Side-chain substitutions in a minibinder directed at an aldehyde-activating protein

The site on this aldehyde-activating protein from Actinomycetota posed a mixed chemical problem: a binder had to cover nonpolar side chains on several strands while accommodating the cysteines, polar groups and charges around them. All structures and binding outcomes described here were computed, and none was measured.

Target sequence: MAMSGRCLCGQVTYSITGDLLRTAVCHCDHCQRQGGGAFSVNLVTAGENFSHTGTMKMYGDPGDDPSGTVHVERHFCGNCGSPIISIPTGRREIVIVKSGTLNDKSSVSPDVEVWCESKQSWVVMPELEVSKERE

Starting binder sequence: GRKRLTPENDPLDVLLFFLDAGMMGLYYRLKAVANGEVDDPAERRAAIEEYEEKMRRNPGMPALRRFYREYLE

Computed backbone of the complex, before any changes:
């Protein structure tokens, strides 16, 4: 079943078909700043399964690269600011969707937790499937 | 020997770790080290030490330890 979502104001809408590659909780500082919350929940999709209507604006994020090379495009609604997707510039066949923009958030089932060193101390997460992988 | 990182075997969970945090510069340096593309021993050591610190600070993320064993050790 396809998933769908929208920005806060509704000018950007999207759909995701097929299976997700991962659903990741990220505690990093960038996710906290970009979303304004304690963490992000990222739907990792094959880009061929993602489509949208409406115009997004983009922030080219060089991260820690002193050359200024953009490694992640962070796309958002220019009217309301909702972060919608991130695109790795080195692997554009991957589109990472911010789950907070889904129309039906009850379908969200995180399977991996990343950047736990920045997890805020009051946040408690269930044990996730990918985090259970043996060494 | 050490496995070469290619787009087909790039571990998704490790990529996501660096991508979300804005640390792709370090990830590219680590891939270059893993692939034998960094000649300067000081540069190799610096990148690996930074990764070892990330691994120590994220003990609940076994994907980081698997990557280290497979590509950086």
């Amino acid at each position: 079943m396809a998933m769908s979502g929208r920005c806060l104001c509704g000018q950007v809408t999207y759909s995701i078909t097929g299976d997700l590659l991962r659903t990741a909780v990220c505690h990093c500082d960038h996710c906290q700043r970009q979303g304004g919350g304690a963490f992000s929940v990222n739907l990792v999709t094959a880009g061929e399964n993602f489509s949208h209507t409406g115009t997004m604006k983009m922030y080219g994020d060089p991260g820690d690269d002193p050359s200024g090379t953009v490694h992640v495009e962070r796309h958002f609604c220019g009217n309301c600011g909702s972060p919608i997707i991130s695109i790795p510039t080195g692997r554009r066949e991957i589109v990472i969707v911010k789950s907070g923009t889904l129309n039906d958030k009850s379908s969200v089932s995180p399977d991996v937790e990343v950047w736990c060193e920045s997890k805020q101390s009051w946040v408690v997460m269930p044990e996730l499937e990918v985090s259970k992988e043996r060494e | 020997g050490r496995k070469r990182l290619t787009p087909e075997n790039d571990p998704l969970d490790v990529l996501l770790f660096f991508l979300d945090a804005g640390m792709m510069g370090l990830y590219y340096r680590l891939k270059a080290v893993a692939n034998g593309e960094v000649d300067d021993p000081a540069e190799r050591r610096a990148a690996i030490e930074e990764y070892e610190e990330k691994m120590r600070r994220n003990p609940g993320m076994p994907a980081l330890r698997r990557f280290y064993r497979e590509y950086l050790e």

The 73-residue binder laid its first helix against the target's strands, with loops and later helices adding contacts. Each mutant was compared with the parent sequence, meaning the best design up to that point. Substitutions came in pairs, so their individual effects could only be inferred. Residues belong to the binder unless assigned to the target.

The first mutant combined Phe17 to Ala with Asn58 to Leu. Phe17, in helix 1, had rested on target Val114 and Trp115, while loop residue Asn58 had hydrogen-bonded to the target backbone at Cys116 and Glu117. In the presence of these substitutions, predicted binding was diminished, and the starting design was kept. No reliable pose emerged, plausibly because an aromatic surface and a hydrogen-bonding amide were removed together.

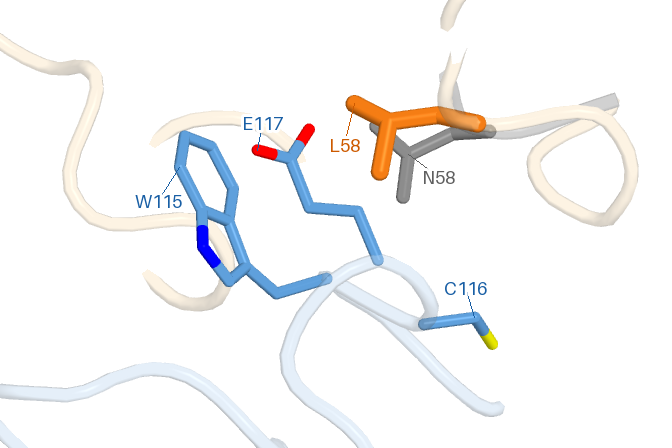
Asn58 to Leu, overlaid on the parent pose near target Trp115, Cys116 and Glu117, with the old side chain gray, the new one orange and target residues blue. The close-ups each come from a single predicted structure, whose polar contacts are dashed; the text counts only contacts that most of the models share.

Leu15 to Asp was paired with Leu26 to Tyr. Leu15, in helix 1, had lain against target Arg91, and the backbone of Leu26, in helix 2, had bonded to target Asp64. With both in place, the binder was predicted to underperform the parent sequence, which was retained. The complex could not be modelled with confidence; a carboxylate may have been a poor replacement for leucine's nonpolar surface.

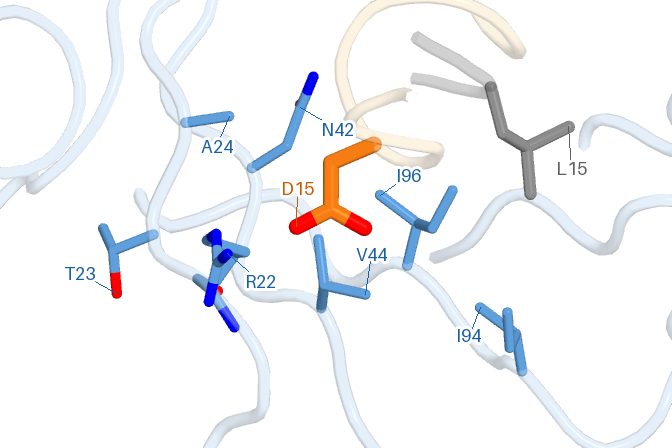
Leu15 to Asp, overlaid on the parent pose, with target Arg22, Val44, Ile94 and Ile96.

Asp20 to Gln came with Arg65 to Glu. Asp20, in helix 1, had touched target Cys31 and hydrogen-bonded to target Asn42; Arg65, in helix 4, had no lasting contact. For this binder, the computed association was favored, and it became the parent sequence. Gln20 kept both contacts, reached target Cys26 and bonded through its backbone to target Arg74. Since Glu65 stayed unengaged, the likelier explanation was that a longer, neutral amide suited the cysteine-rich patch.

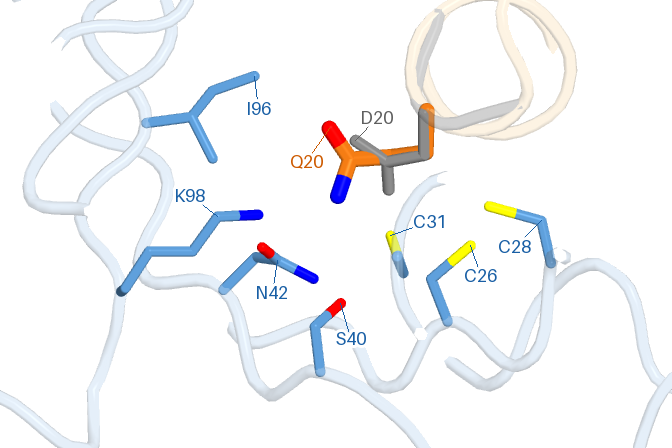
Asp20 to Gln among target Cys26, Cys28, Cys31 and Asn42.

Ala21 to Leu was combined with Gly60 to Ile. Ala21, ending helix 1, had sat against target Cys28 and Trp115, whereas loop residue Gly60 had no consistent partner. Modelled binding was diminished, and the pair was dropped. Ile60 found no partner, Leu21 kept only target Trp115, and Gln20 lost target Cys31 and Asn42, suggesting that added bulk displaced the helix end.

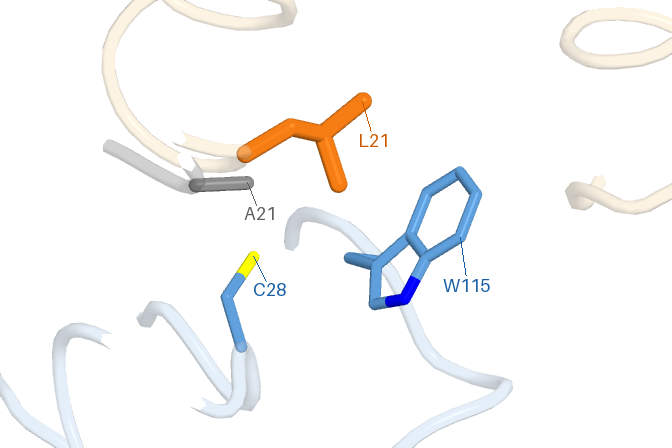
Ala21 to Leu beside target Cys28 and Trp115.

Leu15 to Ile and Leu19 to Arg both lay in helix 1, where Leu15 had met target Arg91 and Leu19 had covered target Val72 and Pro88. The mutant was predicted to roughly match the parent sequence and was not adopted. Ile15 disengaged and Leu16 lost target Arg22 and Val44, but Arg19 hydrogen-bonded to target His71, perhaps offsetting those losses.

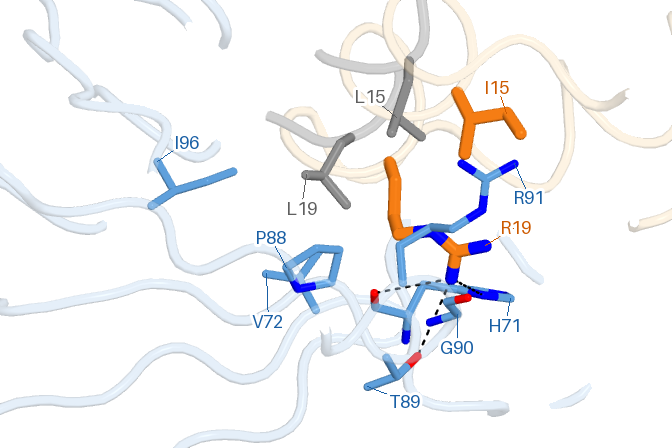
Leu19 to Arg and Leu15 to Ile with target His71, Val72, Pro88 and Arg91.

Met24 to Val accompanied Lys54 to Ile. Met24, in helix 2, had touched target His71; Lys54, in helix 3, had leaned on target Trp115 and formed a salt bridge with target Glu117. The computed association was on par with that of the parent sequence, which stood. Val24 kept its neighbor and added a backbone bond to target Asp64, while Ile54 lost contact. The salt bridge seemed dispensable, or else was compensated.

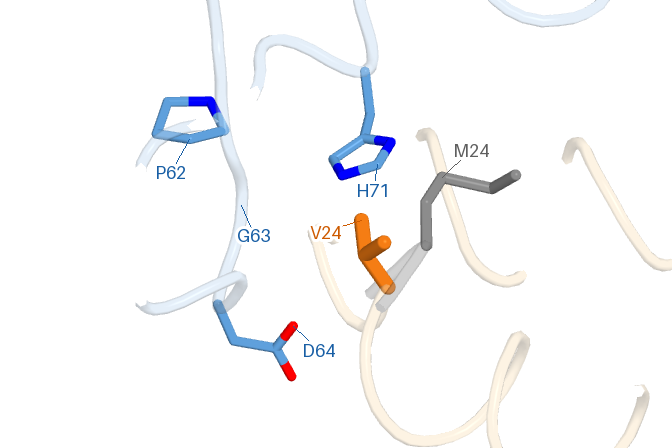
Met24 to Val near target Asp64 and His71.

Lys54 to Glu and Asn58 to Tyr altered two residues that had engaged the target from Trp115 to Glu117. In their presence, predicted binding was diminished, and neither was kept. Glu54 only grazed target Trp115, and Tyr58 lay against that ring without the asparagine's hydrogen bonds. Losing these bonds, and placing an acid near target Glu117, could both have contributed.

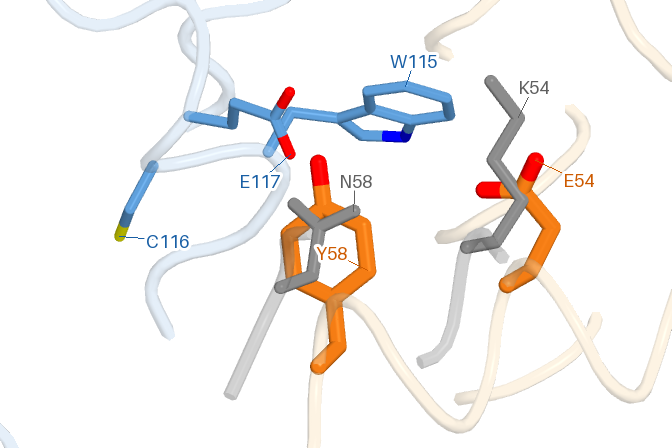
Asn58 to Tyr and Lys54 to Glu with target Trp115, Cys116 and Glu117.

Asp13 to Glu was joined by Gly22 to Arg. Asp13, in helix 1, had formed a salt bridge with target Arg22, and Gly22, in the following loop, had bonded backbone to backbone with target Asp64. This binder was predicted to fall far below the parent sequence and was discarded. Its placement was uncertain, but the turn may have needed a conformation that glycine adopts more readily than other residues.

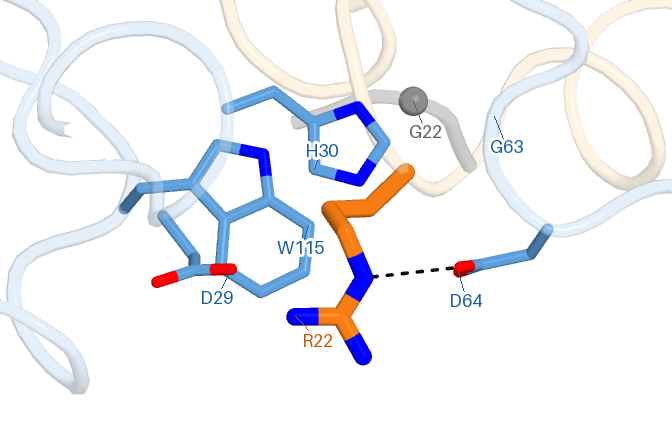
Gly22 to Arg near target His30, Asp64 and Trp115.

Ala21 to Gly was tested with Asn58 to Tyr. Ala21 had contacted target Cys28 and Trp115, and Asn58 target Cys116 and Glu117. The modelled association was strongly disfavored, leaving the parent sequence in place. No dependable pose was found. The drop exceeded that of the earlier Tyr58 mutant, possibly because glycine removed a contacting methyl group and loosened the helix.

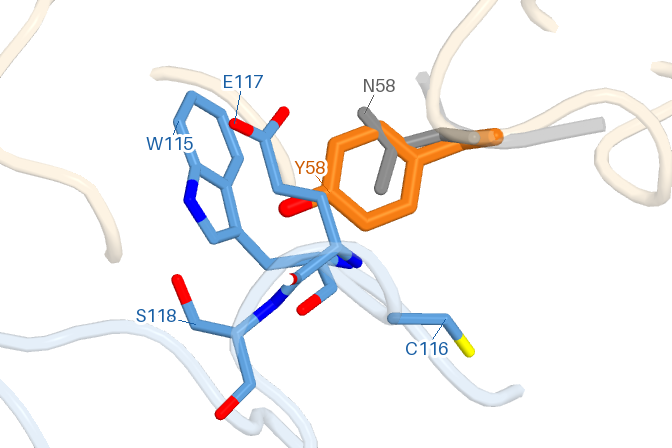
Asn58 to Tyr, overlaid on the parent pose, beside target Trp115 through Ser118.

Gly25 to Tyr was paired with Arg57 to Ser. The Gly25 backbone, in helix 2, had bonded to target Asp64, and Arg57, in helix 3, had made a salt bridge with target Glu117. Predicted binding was essentially unaffected, and the pair was not carried forward. Tyr25 kept the bond and spread over target Asp64, Asp65 and Pro66. This may have balanced losses at target Glu117, which Ser57 scarcely reached and Asn58 released.

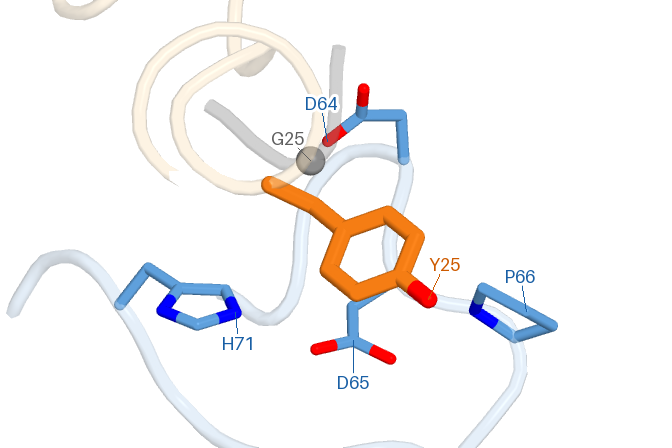
Gly25 to Tyr with target Asp64, Asp65, Pro66 and His71.

Met23 to Ser and Met24 to Arg changed the entry to helix 2, where Met23 had touched target Asp64 and Trp115, and Met24 target His71. With these in place, the binder was expected to underperform the parent sequence by a wide margin and was set aside. No trustworthy arrangement was obtained; replacing adjacent methionines with polar residues may have removed too much packing.

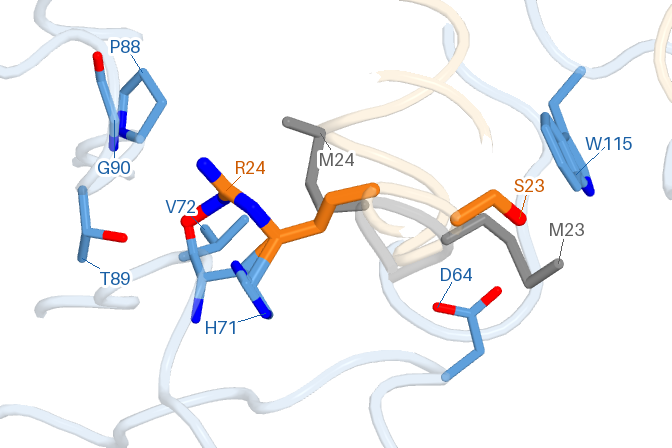
Met24 to Arg and Met23 to Ser near target Asp64, His71, Pro88 and Trp115.

Gln20 to Ile came with Ala21 to Lys. Gln20 had engaged target Cys26, Cys31, Asn42 and Arg74, and Ala21 target Cys28 and Trp115. The computed association was heavily disfavored relative to the parent sequence, which was retained. The pose was unresolved, but isoleucine lacks the amide's hydrogen bonding, and lysine probably crowded a space suited to alanine.

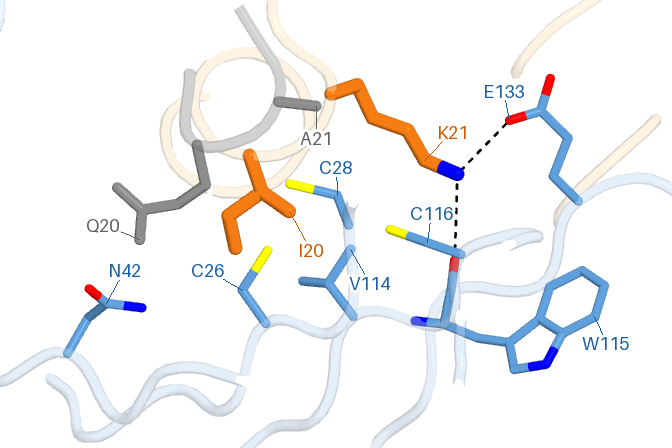
Gln20 to Ile and Ala21 to Lys with target Cys26, Cys28, Asn42 and Trp115.

Met23 to Gln and Met61 to Ala affected separate loops. Met23 had rested on target Asp64 and Trp115, and Met61 on target Val114. In the presence of both substitutions, predicted binding declined, and they were dropped. Gln23 preserved its contacts whereas Ala61 made none, pointing to the lost nonpolar reach of Met61 as the likelier cause.

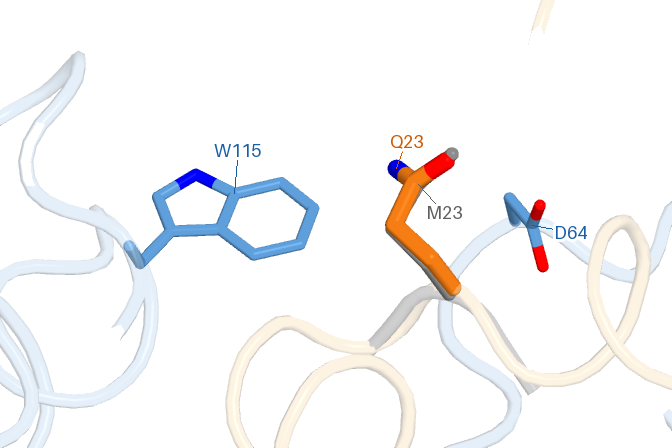
Met23 to Gln with target Asp64 and Trp115.

Gly25 to Arg and Tyr28 to Arg fell in helix 2, at positions that had contacted target Asp64 and His71, respectively. The mutant was predicted to trail the parent sequence and was not kept. Despite the acidic target loop nearby, no convincing pose formed. Loss of the aromatic ring, or repulsion between arginines a turn apart, might have been responsible.

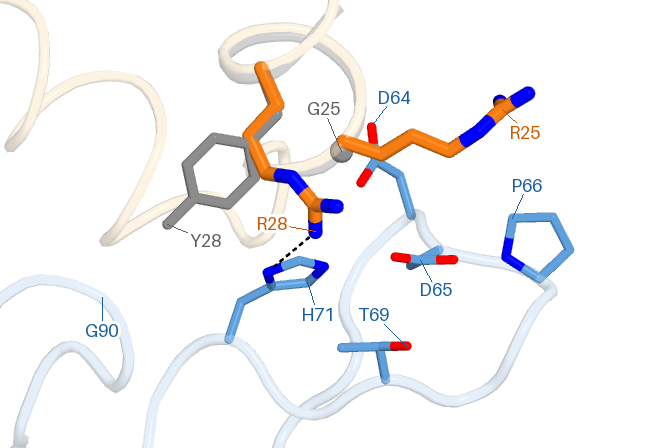
Gly25 to Arg and Tyr28 to Arg near target Asp64, Asp65 and His71.

Pro7 to Ser was combined with Leu19 to Ile. Pro7, in the loop before helix 1, had no persistent contact, and Leu19 had covered target Val72 and Pro88. The modelled association was favored, making this the new parent sequence. The Ser7 backbone bonded to target Arg91, while Ile19 kept leucine's partners and added target Ile96 and a backbone bond to target Arg74. A freer loop and a better-fitting branched side chain may each have helped.

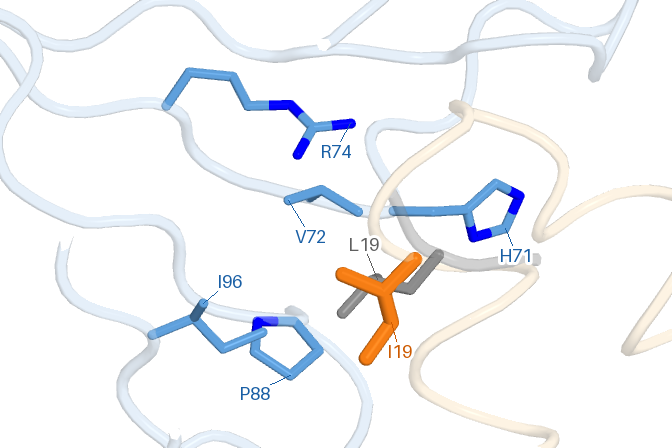
Leu19 to Ile among target Val72, Arg74, Pro88 and Ile96.

Gln20 to His accompanied Met24 to Thr. Gln20 had touched target Cys26 and Cys31 and hydrogen-bonded to target Asn42; Met24 had met target His71. Predicted binding was greatly diminished, and the parent sequence stood. His20 lost target Cys26 and Asn42 and contacted target Ile96, which Leu16 and Ile19 relinquished. Because Thr24 made the same contacts as the tolerated Val24, the rigid histidine ring was the more probable cause.

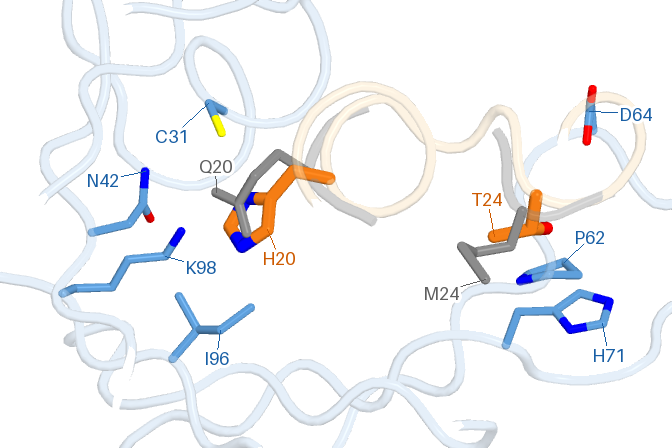
Gln20 to His and Met24 to Thr with target Cys31, Asn42, Asp64, His71 and Ile96.

Asp10 to Ile was paired with Met23 to Asp. Loop residue Asp10 by now only brushed target Arg91, and Met23 had lain against target Asp64 and Trp115. With both in place, the binder was predicted to outbind the parent sequence and replaced it. The Ile10 and Glu8 backbones bonded to target Arg91, Leu12 gained target Ile94, and Leu16 gained target Pro88. Asp23 still touched target Trp115 but sat near the like charge of target Asp64, so its contacts did not explain the gain. Better seating of helix 1 and the preceding loop may have outweighed that repulsion.

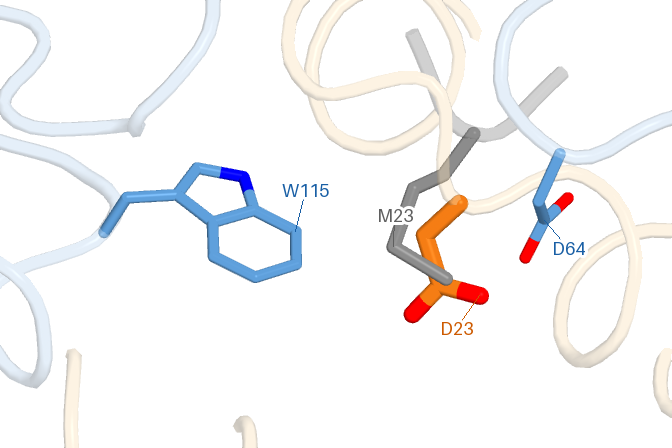
Met23 to Asp beside target Asp64 and Trp115.

Leu15 to Pro came with Lys54 to Arg. Leu15 had rested on target Arg91, and Lys54 had engaged target Trp115 and Glu117. The computed association was strongly disfavored, and the mutant was rejected. Arg54 reproduced the lysine's contacts, but Pro15 disengaged and Leu16 lost target Val44 and Ile96. Proline, lacking a backbone amide hydrogen, probably distorted helix 1.

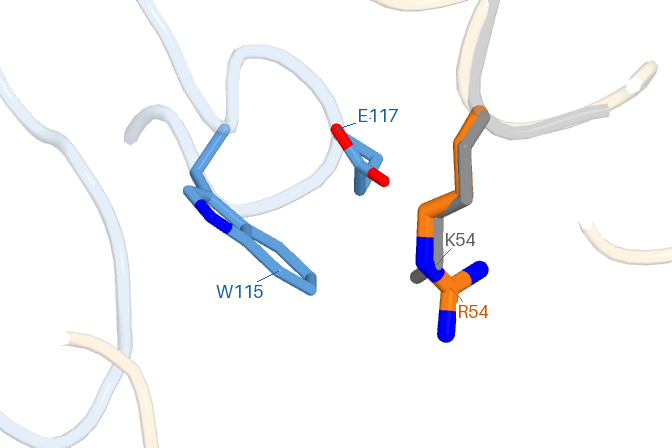
Lys54 to Arg with target Trp115 and Glu117.

The best design overall carried Pro7 to Ser, Asp10 to Ile, Leu19 to Ile, Asp20 to Gln, Met23 to Asp and Arg65 to Glu. It was predicted to bind far better than the starting design, and its interface was modelled with confidence.

Final binder sequence: GRKRLTSENIPLDVLLFFIQAGDMGLYYRLKAVANGEVDDPAERRAAIEEYEEKMRRNPGMPALERFYREYLE

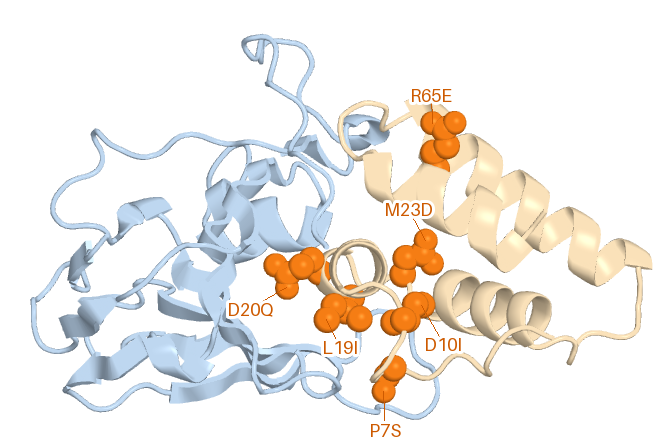
The final complex, with the target pale blue, the binder pale orange and side chains that differ from the start as orange spheres.

Taken together, the predictions favored an intact first helix with a nonpolar face: Leu12, Leu16 and Ile19 over target Val44, Val72, Pro88, Ile94 and Ile96, Phe17 on target Val114 and Trp115, and an aliphatic residue at position 15. At the helix end they favored glutamine at 20, although only its backbone bond persisted in the final model, followed by alanine at 21 and glycine at 22. Backbone hydrogen bonds held target Arg91 and Asp64, while the amide of Asn58 engaged the target backbone around Cys116 and the long nonpolar chain of Met61 covered target Val114.

The salt bridges from positions 54 and 57 each appeared replaceable, and valine at 24 and tyrosine at 25 were tolerated. With the caveat that no substitution was tested alone, the predictions argued against proline or aspartate at 15, isoleucine or histidine at 20, resizing Ala21 or Gly22, arginine at 24 or at both 25 and 28, truncating Phe17 or Met61, and exchanging Asn58 for a bulkier, less polar residue.